Student: The target is the FlgN protein from Moorella: MDKEKEKAAKELLRAYLHEIELVQAWRRSLQQQRQYIQTGAWEALNNFLEESLSMRVLLSEARQTTRQLEKNLALVAEKEVSSWEKIELLTPETRWELASASRHLRTLWEECRELQEANLKIMQENMVKIKLELEQVQTARQMARAYRREYRTAAPRCLDRRL

The starting minibinder is: VDIEKLLELIKELLELVKKNKGSGNPPVKNAIALAKILIKILDDAMEDWWDEIFGDDDDESSKKKKALKFIIAEVRDELRRRR

In silico complex, binder last:
């Protein structure tokens, strides 16, 4: 066993475990965002997203650390990131822990992606509905203006400009 | 999810808001609120999934990322000026 490679692998393992904890918290955040979106609680959602900014910073930093340590180990071991279980210079326990944590982290990020895509799709549907409502308001205002211009007299009370 | 389509939708909504400004209509207020929220959610998604949305890091992908981030910043500034 190579002590330098084993130390680098254990540093990466700690980074994986730290990022896993943060991604699990982020997954819970995405589930809560889904609840606000489904109930139309827009003010609560906006406040929740603002409160989540500190979590986003920690998550970004952890992800950057993990990526850097992955590159370092891959270079030292001459292996791809997806091949941790194949690094023969590591103990079997370290290989297994590293591969297991990497797979767990990938699974968590896939779940977060699915939640984000679903949330964005629901948001898109809401945006389309509001667009249609605004178009109807604009059309009603244009028709009211055309009617008022056509039947313009000294008595605008016969034509209500409000809709 | 097509991020470019969502950004175009936001721009269309902001144009409709301009045409109906000063009305205080619930649809106008809702449109601004939803656009602000969608931009925040898009920022998170783009940061997390950029490579899967626009392909691998290369010169063309990097230019697309830069262009989209610029568009998002433009929309965010427009939203700030309105409320």
């Amino acid at each position: 066993m190579d002590k330098e490679k084993e130390k680098a692998a254990k540093e990466l393992l700690r980074a994986y475990l730290h990022e896993i904890e943060l991604v699990q918290a982020w997954r819970r955040s995405l589930q809560q965002q889904r609840q606000y979106i489904q109930t139309g609680a827009w003010e609560a959602l906006n406040n929740f997203l603002e409160e989540s900014l500190s979590m986003r910073v920690l998550l970004s930093e952890a992800r950057q650390t993990t990526r850097q340590l992955e590159k370092n180990l891959a270079l030292v071991a001459e292996k791809e990131v997806s091949s941790w279980e194949k690094i023969e210079l590591l103990t079997p326990e370290t290989r297994w822990e590293l591969a297991s944590a990497s797979r767990h982290l990938r699974t968590l990020w896939e779940e977060c992606r699915e939640l984000q895509e679903a949330n964005l799709k629901i948001m898109q549907e809401n945006m389309v509905k509001i667009k249609l409502e605004l178009e109807q308001v604009q059309t009603a205002r244009q028709m009211a203006r055309a009617y008022r211009r056509e039947y313009r007299t000294a008595a605008p009370r016969c034509l209500d400009r409000r809709l | 999810v097509d991020i470019e389509k969502l950004l175009e939708l936001i721009k269309e909504l902001l144009e409709l808001v301009k045409k109906n400004k000063g009305s205080g209509n619930p649809p106008v207020k809702n449109a601004i609120a939803l656009a602000k929220i969608l931009i925040k959610i898009l920022d998170d998604a783009m940061e997390d999934w950029w490579d899967e949305i626009f392909g691998d890091d290369d010169d063309e992908s990097s230019k697309k990322k830069k262009a989209l981030k610029f568009i998002i910043a433009e929309v965010r500034d427009e939203l700030r000026r309105r409320r």

Tutor: Every structure and every effect on binding discussed here is a computed prediction, not a measurement.

Student: If we introduce A45Q into the binder, should we expect it to improve?

Tutor: No, expect no meaningful change. A45, in the binder's second helix, only grazes target Q116 and L120. Glutamine reaches target W26 and hydrogen bonds to Q116, but binder I37 and I41 lose hydrophobic contacts with target M123 and L120, which may offset the gain.

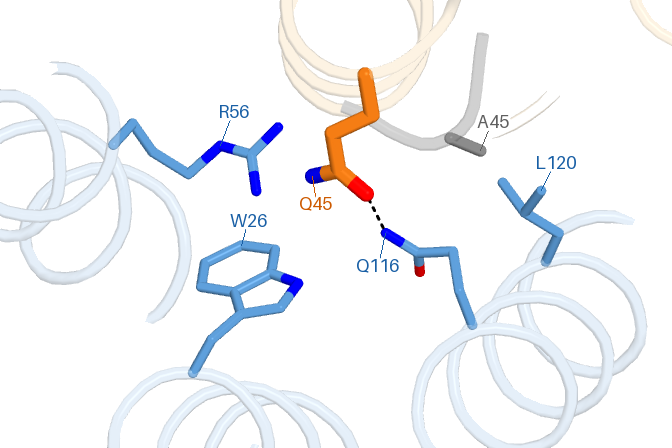
A45Q is shown with the old side chain in gray, the new one in orange, and target W26, R56, Q116 and L120 in blue. In every panel, a dashed line is a polar contact in that particular model; the text counts only contacts that most of the models share.

Student: What is the expected binding outcome of D48L?

Tutor: Probably unchanged binding. In the third helix, binder D48 forms salt bridges with target R56 and R63 and a hydrogen bond with Q116. Leucine exchanges these for broader packing against target W26, R56, L59, S60 and W109, apparently an even trade.

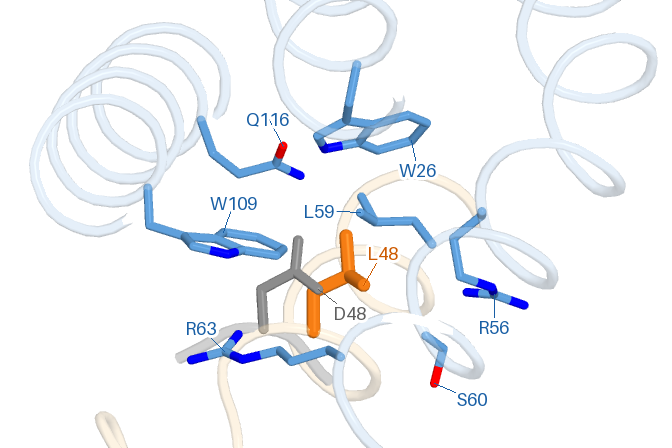
D48L is shown with target W26, R56, L59, R63 and W109.

Student: Does the N20Y mutant enhance binding?

Tutor: No, predicted binding is unaltered. Binder N20, in the first helix, hydrogen bonds to target R141. Tyrosine lies along target L134, V137, Q138 and R141 and hydrogen bonds to the backbone there, yet the larger footprint brings no clear advantage.

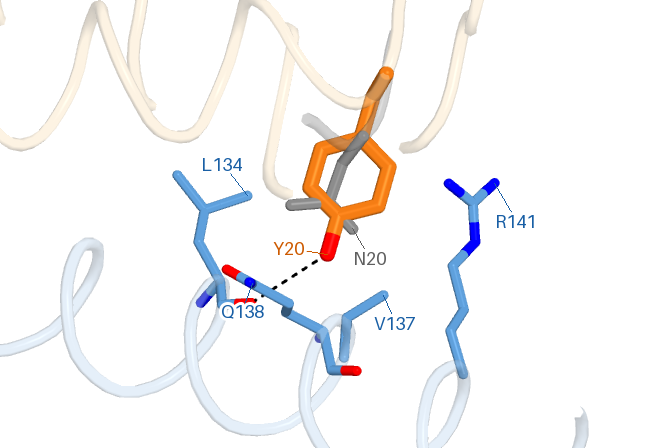
N20Y is shown with target L134, V137, Q138 and R141.

Student: Do E12D and L34V together improve recognition of the target?

Tutor: No, modelled recognition is unaffected. The shorter acid in the first helix keeps the salt bridge to target K131. Valine, in the second helix, loses target N126 but retains the hydrophobic partners W42, M123, M127 and I130.

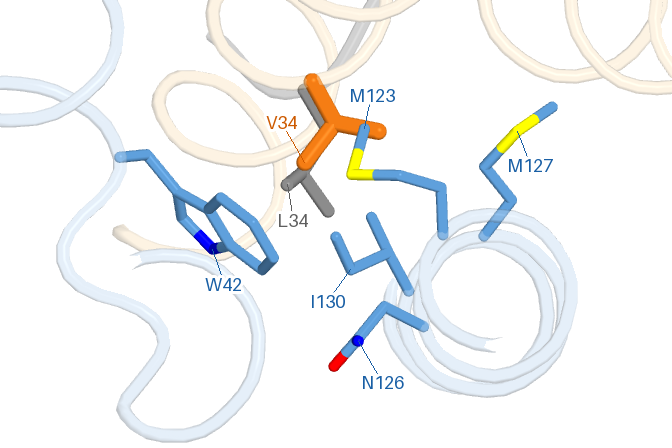
L34V is shown with target W42, M123, N126, M127 and I130.

Student: How does a mutant combining N20Y and D48L fare against the parent sequence?

Tutor: It is predicted to fare about equally. Tyrosine again spreads from target L134 to R141, while leucine replaces the aspartate's salt bridges with packing around target W26 and L59. Two individually neutral edits stay neutral together.

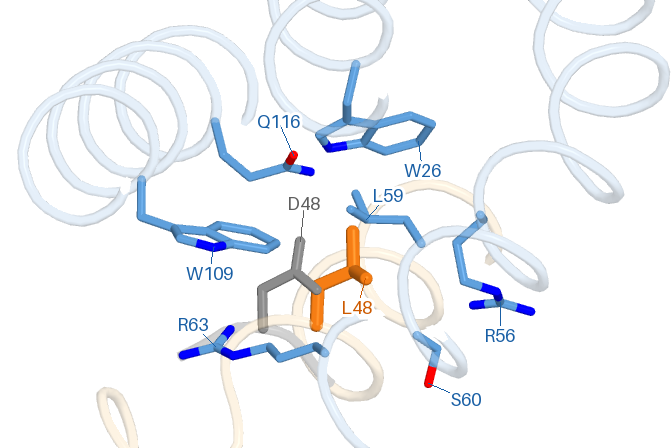
D48L is shown among target W26, R56, L59, S60 and R63.

Student: If we introduce L9Y and L38V, should we expect an improvement?

Tutor: No, expect little change. Binder L9, in the first helix, touches target M127 and V128, whereas tyrosine keeps only V128. In the second helix, valine at 38 meets target M123 and M127, just as leucine does.

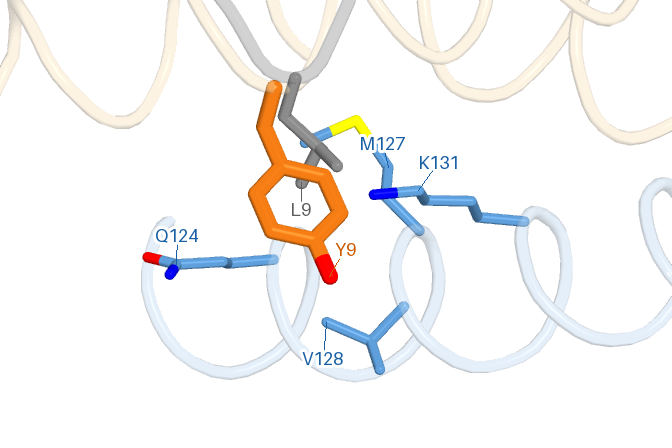
L9Y is shown with target Q124, M127, V128 and K131.

Student: What outcome is expected from I10L?

Tutor: Probably unchanged binding. Leucine turns a glancing contact between this first-helix position and target M127 into steady packing, while binder K19 loses touch with target Q138. The starting design remains the parent sequence.

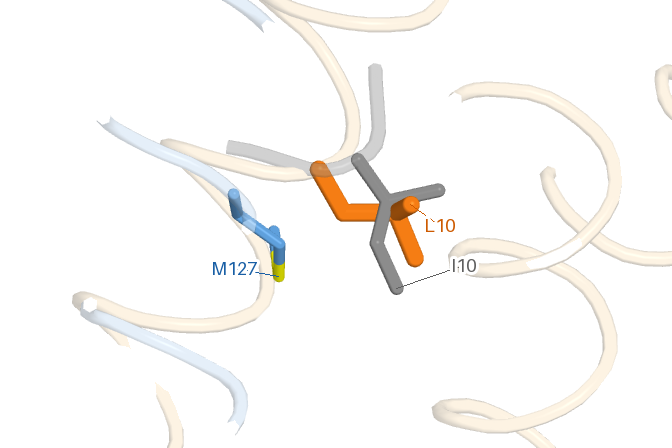
I10L is shown beside target M127.

Student: Does W49K enhance binding?

Tutor: No, it is predicted to reduce binding. Binder W49, in the third helix, rests against target R113 and hydrogen bonds to Q116. Lysine finds no lasting partner, and binder L6 and L13 lose contacts too. A flexible positive side chain probably makes a poor substitute for a broad ring on this arginine-rich surface.

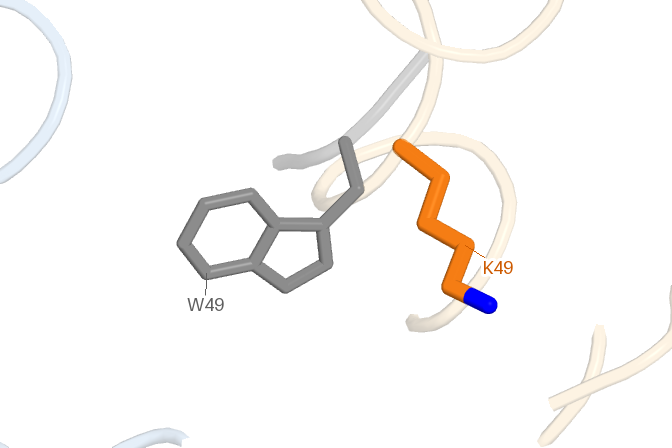
W49K is shown with the old binder laid onto the new pose and no target residue near enough to draw.

Student: Does L6F with D48L confer improved recognition?

Tutor: No, recognition is predicted to stay the same. Phenylalanine in the first helix meets the same target residues as leucine, L120 and Q124, so the ring finds no new partner. D48L repeats its exchange of salt bridges for packing.

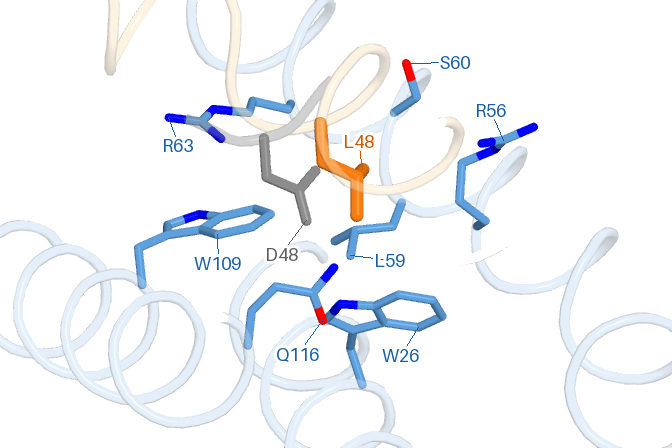
D48L is shown near target R56, L59, R63, W109 and Q116.

Student: How does P27W with W49Y compare with the parent sequence?

Tutor: About equally, by prediction. Binder P27, in the second helix, touches target E133 and L134, and tryptophan adds I130. Tyrosine at 49 stays against target R113 but loses the hydrogen bond to Q116. Its ring may preserve something lysine cannot, although the accompanying edit leaves that uncertain.

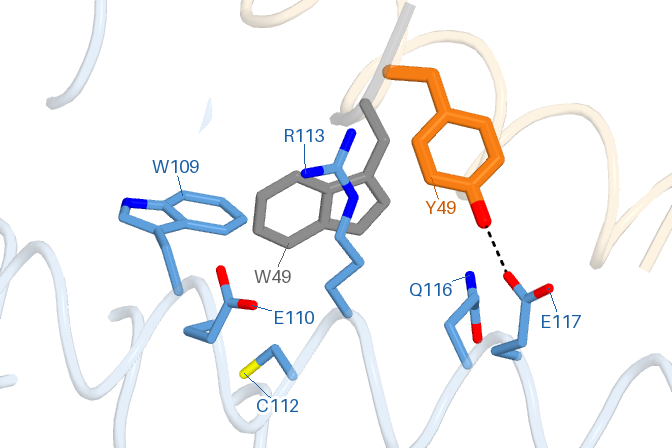
W49Y is shown with target W109, R113 and Q116.

Student: If we introduce L34V and L38V together, should we expect the binder to improve?

Tutor: Yes, improvement is expected, and this mutant becomes the parent sequence. Both valines keep target M123 and M127, and V34 also keeps W42 and I130 while losing N126. Binder N30 now reaches target W42. Shortening two side chains a turn apart may let the second helix settle better on this hydrophobic patch. Neither edit helps in its earlier pairing, so the benefit may need both, though neither is tested alone.

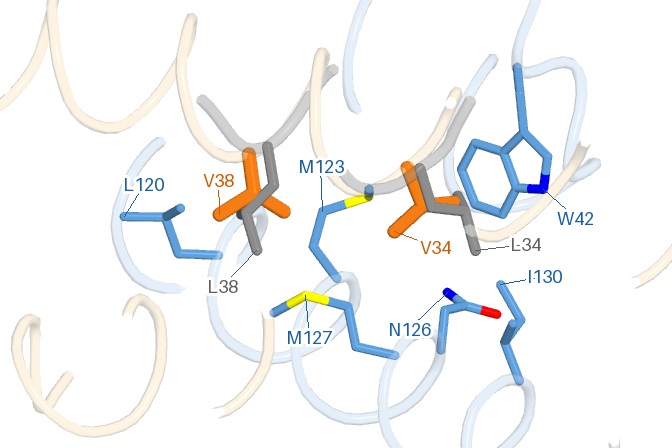
L34V and L38V are shown with target W42, M123, M127 and I130.

Student: What is the expected outcome of S23D on this new parent sequence?

Tutor: Probably unchanged binding. Binder S23 sits in a loop without a stable target partner. Aspartate gains a salt bridge to target R141, but an ion pair at the edge of an interface may add little, since water competes for both charges.

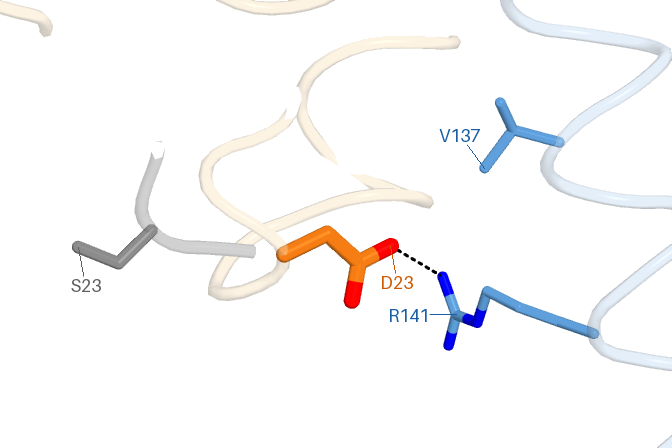
S23D is shown with target V137 and R141, the old binder laid onto the new pose.

Student: Does the D48P mutant enhance binding?

Tutor: Yes, it enhances predicted binding, and the edit joins both valines in the parent sequence. Binder D48 has a salt bridge to target R56 and touches W109, whereas proline makes no persistent contact. In this mutant, binder W49 leaves target R113 and lies against R56, L59, S60, R63 and W109. Proline restricts the backbone and often suits the start of a helix, so it may help by repositioning the third helix. Leucine's neutral results in the earlier background suggest that removing the charge is not enough.

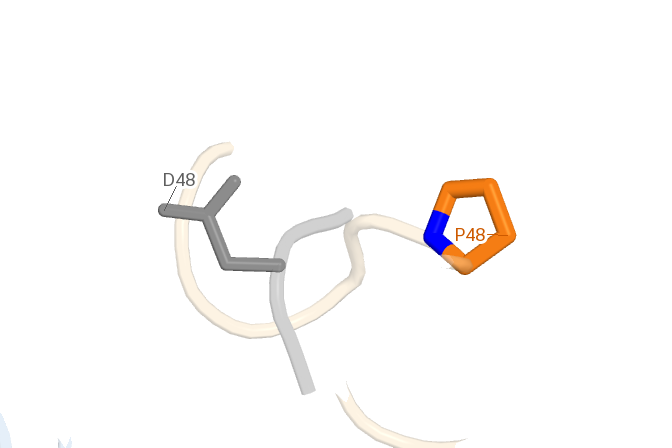
D48P is shown with the old binder laid onto the new pose and no target residue close enough to appear.

Student: Does W49F confer improved recognition?

Tutor: No, predicted recognition worsens, so tryptophan stays. Phenylalanine keeps target W109 and picks up W26, but gives up R56, L59, S60 and R63. The smaller ring probably cannot span the surface that tryptophan covers.

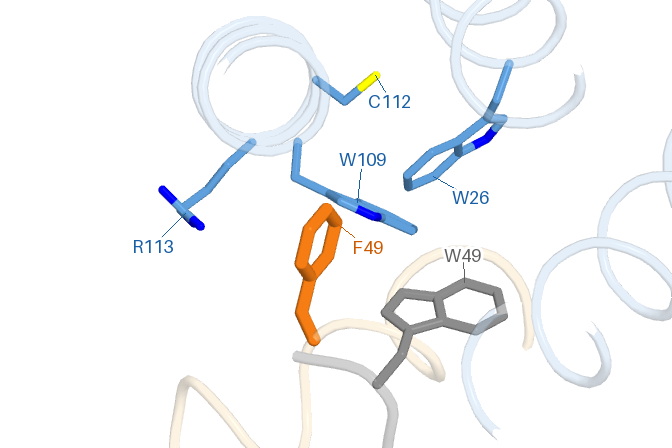
W49F is shown with target W26, W109, C112 and R113, the old binder laid onto the new pose.

Student: How does N30K fare compared with the parent sequence?

Tutor: It is expected to fare about equally, and is not kept. Binder N30, in the second helix, touches target W42 and I130. Lysine retains I130 and exchanges the W42 contact for a salt bridge to target E133, changes that may cancel.

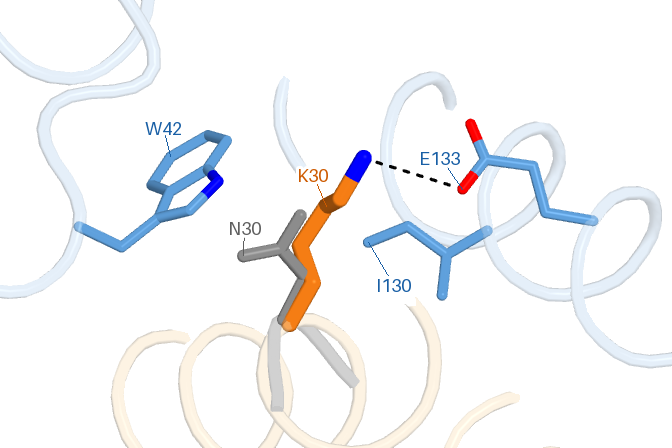
N30K is shown with target W42, I130 and E133.

Student: Which design comes out best overall?

Tutor: The one carrying L34V, L38V and D48P, which has a confidently modelled interface and is predicted to bind better than the start: VDIEKLLELIKELLELVKKNKGSGNPPVKNAIAVAKIVIKILDDAMEPWWDEIFGDDDDESSKKKKALKFIIAEVRDELRRRR

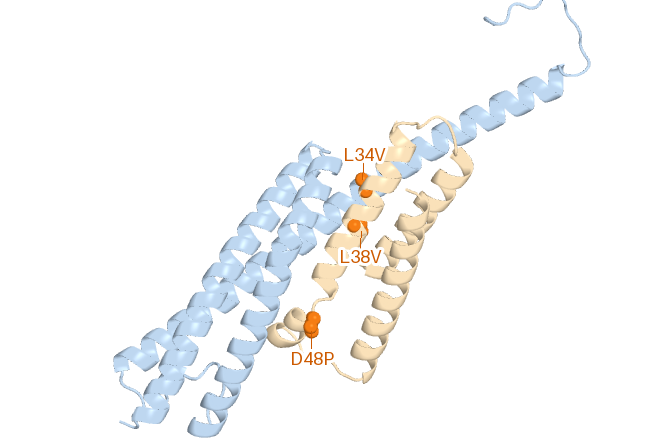
The final complex is shown with the target in pale blue, the binder in pale orange, and the L34V, L38V and D48P side chains as orange spheres.

Student: What does this target want from a binder?

Tutor: The predictions favor a hydrophobic face on the first two helices. Binder L6, L9, I10, L13, L16, V34, I37, V38, I41 and L42 cover target W42 and the stretch from L120 to L134, with paired valines preferred over leucines at 34 and 38. Around them, binder E12 pairs with target K131, binder K40 with target E50, and binder D44 and E47 with target R56.

In the third helix, they favor proline at 48 and tryptophan at 49, with binder W50, I53 and F54 also gathered around target W109. They argue against lysine at 49 and, with the proline in place, against phenylalanine there. Larger rings or extra salt bridges at the margins bring no predicted gain.